Nanobody edits against a Fusobacterium PucR helix-turn-helix domain-containing protein

The target is a PucR C-terminal helix-turn-helix domain-containing protein from Fusobacterium, possibly a single domain of it.

Target sequence: MDLELLFLNLKKNAIENFKNKVLENISEKDFEEFSNILSVYEEENGSVIHAAEKLFMHKNTLQYKLNKIKRLSGYDPRNLKDFTILSLAFKLKNLE

Starting nanobody (VHH), numbered sequentially along the chain: EVQLVESGGGLVQAGGSLRLSCVASGITLGNARMAWYRQPPGNERDWVATINGGRLKYADSVKGRFTVSRDNAKNTLYLQMNSLEPEDTATYYCWDHSRAIWGQGTLVTVSS

Predicted starting complex, target first:
Amino acid sequence: MDLELLFLNLKKNAIENFKNKVLENISEKDFEEFSNILSVYEEENGSVIHAAEKLFMHKNTLQYKLNKIKRLSGYDPRNLKDFTILSLAFKLKNLE
Amino acid sequence: EVQLVESGGGLVQAGGSLRLSCVASGITLGNARMAWYRQPPGNERDWVATINGGRLKYADSVKGRFTVSRDNAKNTLYLQMNSLEPEDTATYYCWDHSRAIWGQGTLVTVSS
Repeated sequence: MDLELLFLNLKKNAIENFKNKVLENISEKDFEEFSNILSVYEEENGSVIHAAEKLFMHKNTLQYKLNKIKRLSGYDPRNLKDFTILSLAFKLKNLE
Repeated sequence: EVQLVESGGGLVQAGGSLRLSCVASGITLGNARMAWYRQPPGNERDWVATINGGRLKYADSVKGRFTVSRDNAKNTLYLQMNSLEPEDTATYYCWDHSRAIWGQGTLVTVSS
């Protein structure tokens, strides 16, 4: 989907409120790391084992970081509906 | 085949400088979001710097000493490292965010 076409139909304030709701407690350093994790987690179809291998970390470390994303954002990456919300917010932030 | 190949690592004394290169092949970097990470011996990969379009971001530990840049004519990402400290010793990796790929890494050793 072309994200620019999507945004033509949304109010700017609604986009900003959505991004802030998800990202407001996430530092710049955490944003960079979490973006990497979420991207690989999506590519590996939600497999913690495969995503951890690709990220060059132990699966327990990845689980800890996924829990940190949940704690800071309020959305659990391992839940499909929550992952969709996370993915959209992170993509919107990267367009800035 | 899409590849990222880092180079420019080596042994350097504290206070010295190195420039790392990450040459991309099979893709055009353009304005894509790219990053440098480093993995100190016995530790996890740690974020160092990101370039996204024209925006540059740095980890606090390297701000003012490291500079990330990109040369699209050479399809190459750079990391200029100045005022190196022994704590900067690590294998340095480049990362392509959109394709979720790592380079193979280049070792930097900073001696006192």

All structures, and all gains, losses and ties in binding, are computed rather than measured.

Candidate 1. Assuming the binder acquires R33N/N52S, the complex is predicted to be less stable. In the template, initially the starting design, R33 of CDR1 forms a salt bridge with target E32 and hydrogen-bonds to target S35 and N94. N52 of CDR2 bonds to the backbone of that same N94. The candidate cannot be placed reliably, perhaps because the shorter side chains give up both charge and reach.

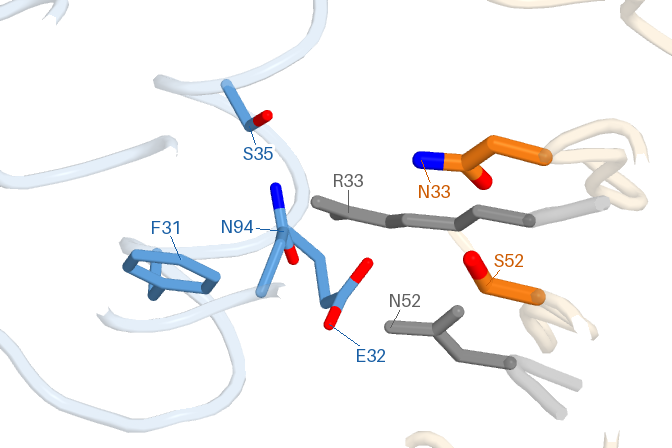
R33N/N52S near target E32, S35 and N94, with old side chains in gray, new ones in orange and target residues in blue. Throughout, dashed lines are the polar contacts of just the one model drawn; the text counts only contacts that most of the models share.

Candidate 2. Consider R55F/K57Y in CDR2, which is expected to worsen binding. Binder R55 only grazes target E96, but K57 forms salt bridges with target E28 and E32. Aromatic rings cannot replace that charge pairing, which may be why no dependable binding mode emerges.

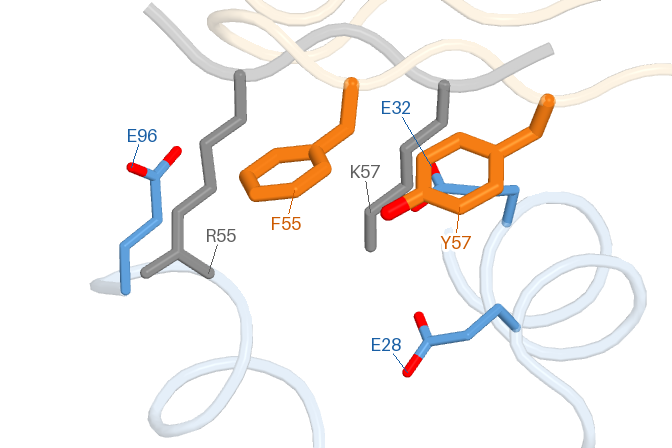
R55F/K57Y near target E28, E32 and E96.

Candidate 3. R33T/W95Q leaves the nanobody a weaker binder in the prediction, with an uncertain position on the target. Threonine gives up the salt bridge to target E32. Glutamine replaces a CDR3 tryptophan that hydrogen-bonds to target N36 and rests against both N36 and V40. Either loss could be responsible.

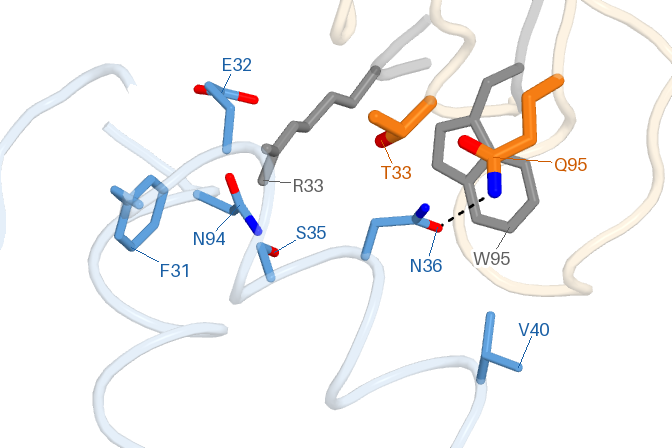
R33T/W95Q near target E32, S35, N36, V40 and N94.

Candidate 4. Incorporating N31D/A100V is predicted to leave affinity about the same. Binder position 31, in CDR1, makes no lasting contact as either residue. In CDR3, V100 keeps alanine's backbone hydrogen bond to target K54 and adds packing against target V40, E43 and K54. Binder K57 also settles against target E32. These gains may be offset by the loss of hydrogen bonds from binder R33 to target N94 and from the binder H97 backbone to target S39. Neither edit is kept.

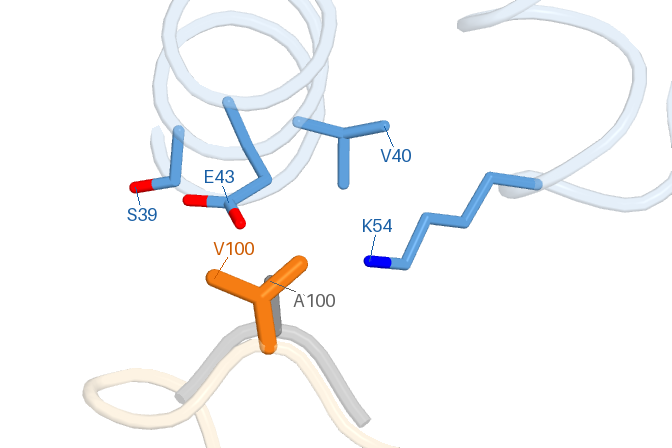
A100V near target S39, V40, E43 and K54.

Candidate 5. Assuming the binder acquires N52H/R55Y, the modelled complex is less stable. Both CDR2 edits put rings near the target's C-terminus, where binder N52 bonds to the N94 backbone and R55 brushes E96. Histidine may not reproduce the amide's bonding geometry, but the candidate's placement is too uncertain to tell.

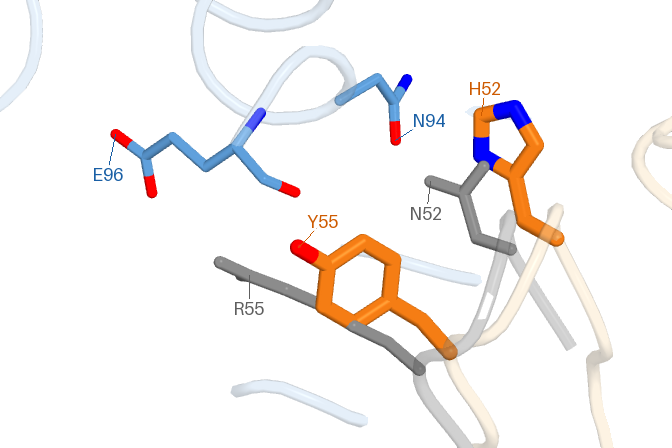
N52H/R55Y near target N94 and E96.

Candidate 6. Consider T50R/R55E, which tends to worsen predicted binding. Binder T50, in CDR2, lies against target E32 and hydrogen-bonds to it. Arginine offers a complementary charge but may be too large here, while glutamate at 55 could repel target E96. No reliable arrangement of the complex is found.

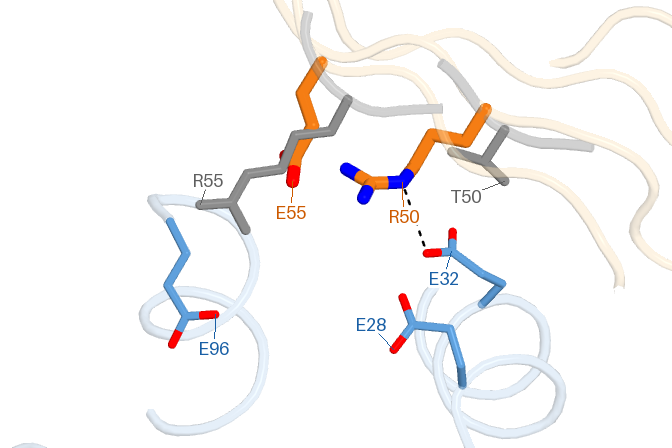
T50R/R55E near target E28, E32 and E96.

Candidate 7. T50S/W95K is expected to leave the nanobody a weaker binder, and its docking is unresolved. Serine retains the hydroxyl that bonds to target E32 but lacks threonine's methyl group. Lysine is the more drastic change, replacing the broad ring that covers target N36 and V40 with a flexible, charged chain.

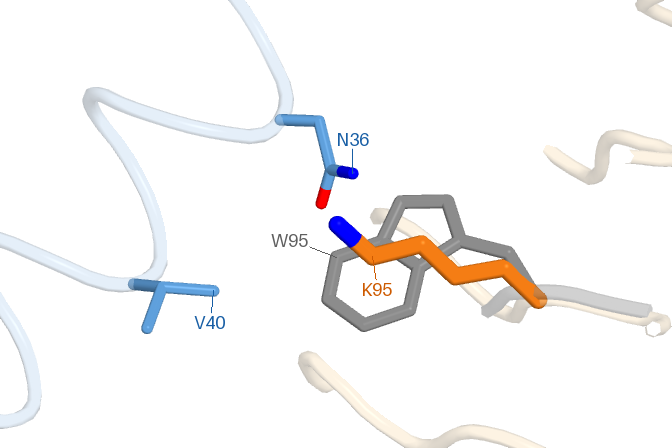
W95K near target N36 and V40, with the candidate laid onto the template's pose.

Candidate 8. Incorporating R33K/T50I is predicted to boost affinity. Binder K33 keeps the salt bridge with target E32 and the hydrogen bond and packing with target N94, but drops the bond to S35. I50 cannot hydrogen-bond to E32 yet still lies against it, and binder K57 now packs there too. Framework E44 loses contact with target T61. A snugger fit around the E32 side chain may outweigh the lost bonds, although neither edit can be credited alone. This candidate becomes the template.

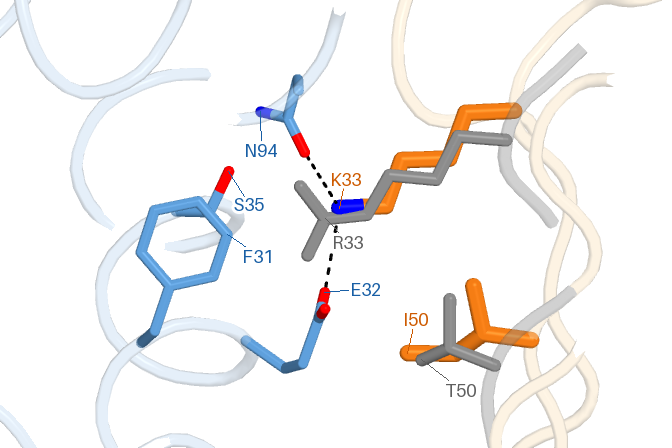
R33K/T50I near target F31, E32, S35 and N94.

Candidate 9. Assuming the binder acquires K33Q/R55N, the complex is computed to be far less stable, with no well-defined pose. Neutral glutamine cannot form the salt bridge to target E32. In the current template, binder R55 hydrogen-bonds to the backbone of target N94 and E96 and rests on E96, and asparagine may be too short to do likewise.

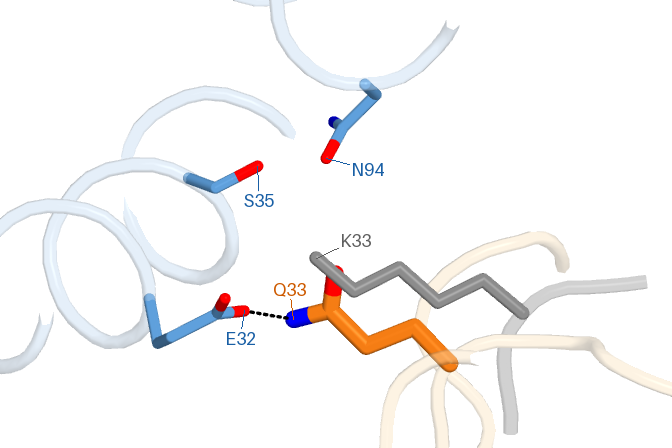
K33Q near target E32, S35 and N94.

Candidate 10. Consider N52L/A100D, which is predicted to worsen binding greatly. Leucine has no polar group to continue binder N52's bond to the target N94 backbone. Aspartate at 100 would bring a negative charge close to target E43 and nonpolar V40. Both are plausible reasons why the candidate finds no settled position.

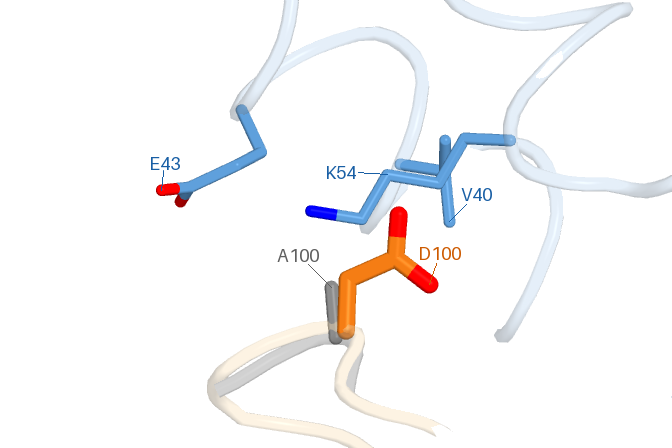
A100D near target V40, E43 and K54, with the candidate laid onto the template's pose.

Candidate 11. I50Y/K57L leaves the nanobody a far weaker binder in the model, and its placement is doubtful. Tyrosine may crowd target E32, against which binder I50 fits. Leucine at 57 offers a hydrocarbon surface but cannot keep lysine's salt bridges with target E28 and E32.

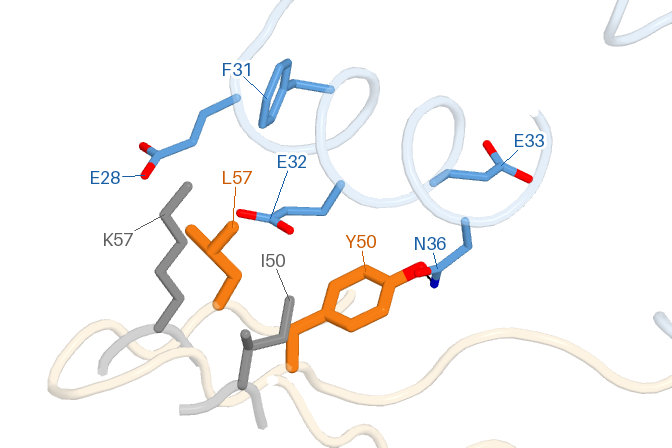
I50Y/K57L near target E28, E32, E33 and N36.

Candidate 12. Incorporating L29I is not expected to alter affinity appreciably. Neither isomer at this CDR1 position makes steady contact with the target, and the template is unchanged.

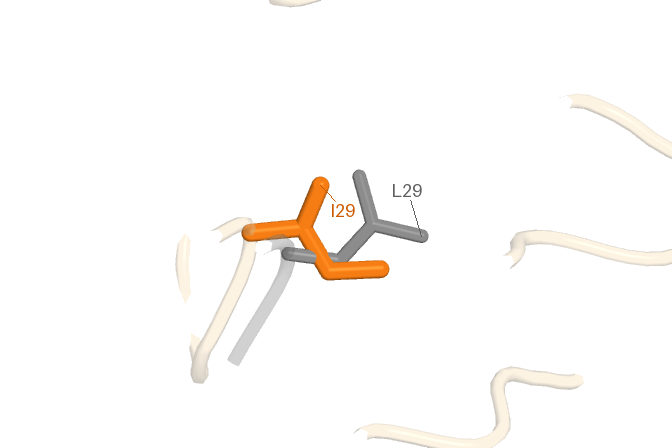
L29I, with no target residue close enough to be drawn.

Candidate 13. Assuming the binder acquires R55W, the predicted complex is much less stable and cannot be modelled with confidence. This single edit shows that position 55 matters. The rigid indole probably cannot follow flexible arginine to the backbone of target N94 and E96.

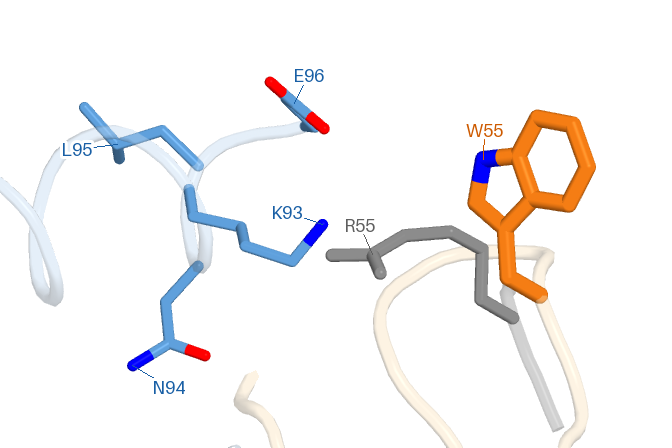
R55W near target K93, N94, L95 and E96.

Candidate 14. Consider the reversion K33R, which greatly worsens computed binding and leaves the pose uncertain. The template's contacts do not explain this, since arginine bound target E32 and N94 in the starting design much as lysine does now. The difference from that design is I50, so the larger guanidinium group may fit beside threonine but not isoleucine. T50I alone therefore does not account for the gain in candidate 8.

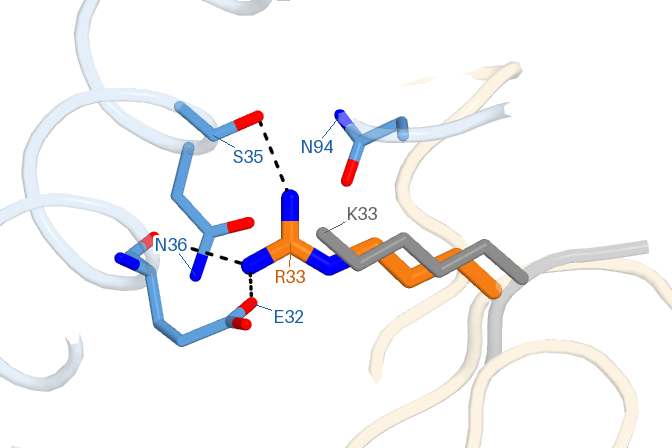
K33R near target E32, S35, N36 and N94.

Candidate 15. R55Q leaves the nanobody about as good a binder in the prediction. Glutamine keeps the hydrogen bond to the target E96 backbone, while giving up the bond to N94 and the packing against E96. Positive charge thus seems dispensable here, and a long, flexible hydrogen-bond donor may suffice. The template retains R55.

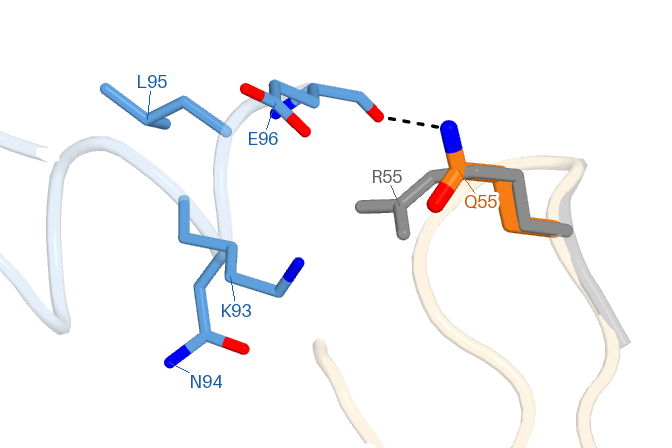
R55Q near target K93, N94, L95 and E96.

Candidate 16. Incorporating A100L is predicted to boost affinity greatly. Binder L100 preserves the backbone bond to target K54 and spreads over target S39, V40 and E43, which alanine did not cover. Binder H97 now bonds to S39 through its side chain instead of its backbone. Leucine probably fills this patch of helix better than the shorter valine, although valine was tried alongside N31D on the earlier template. The edit is kept.

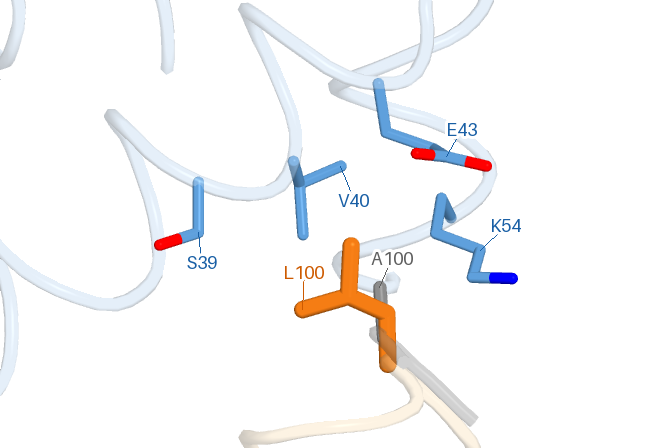
A100L near target S39, V40, E43 and K54.

The best design overall is candidate 16, which carries R33K/T50I/A100L. It is predicted to bind far better than the starting design, and its interface is modelled with moderate confidence.

Final sequence: EVQLVESGGGLVQAGGSLRLSCVASGITLGNAKMAWYRQPPGNERDWVAIINGGRLKYADSVKGRFTVSRDNAKNTLYLQMNSLEPEDTATYYCWDHSRLIWGQGTLVTVSS

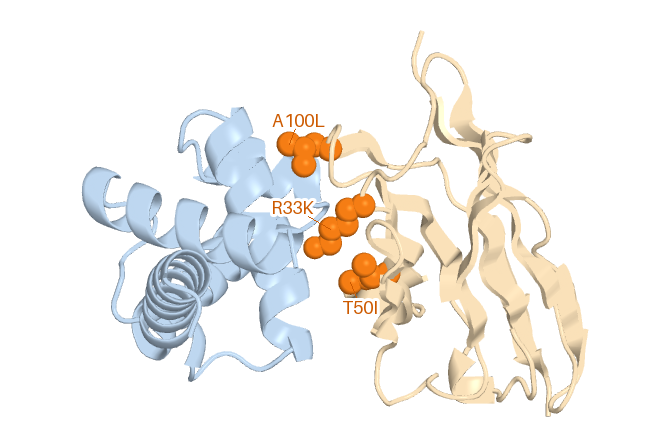
The final complex, with the target in pale blue, the binder in pale orange and side chains that differ from the start as orange spheres.

The predictions favor a binder that surrounds target E32, with lysine at 33, isoleucine at 50 and lysine at 57, the last also pairing with target E28. Positions 33 and 50 are best chosen together. Along the same target helix, they favor a large ring at binder 95 over N36 and V40, and leucine at 100 over S39, V40 and E43. The target's C-terminal backbone appears to suit hydrogen-bond donors, namely asparagine at binder 52 and arginine or glutamine at 55. Binder H97 and the framework add contacts never edited directly, including D46 and W47 with target K29, and R45 and W102 with target F56. Conservative edits at binder 29 and 31 seem to offer little.

The clearest things to avoid are tryptophan at 55 and arginine at 33 alongside I50. On evidence from paired edits only, the predictions also disfavor removing the charge at 33 or 57, placing bulky residues at 50, replacing N52 or W95, and putting acidic residues at 55 or 100.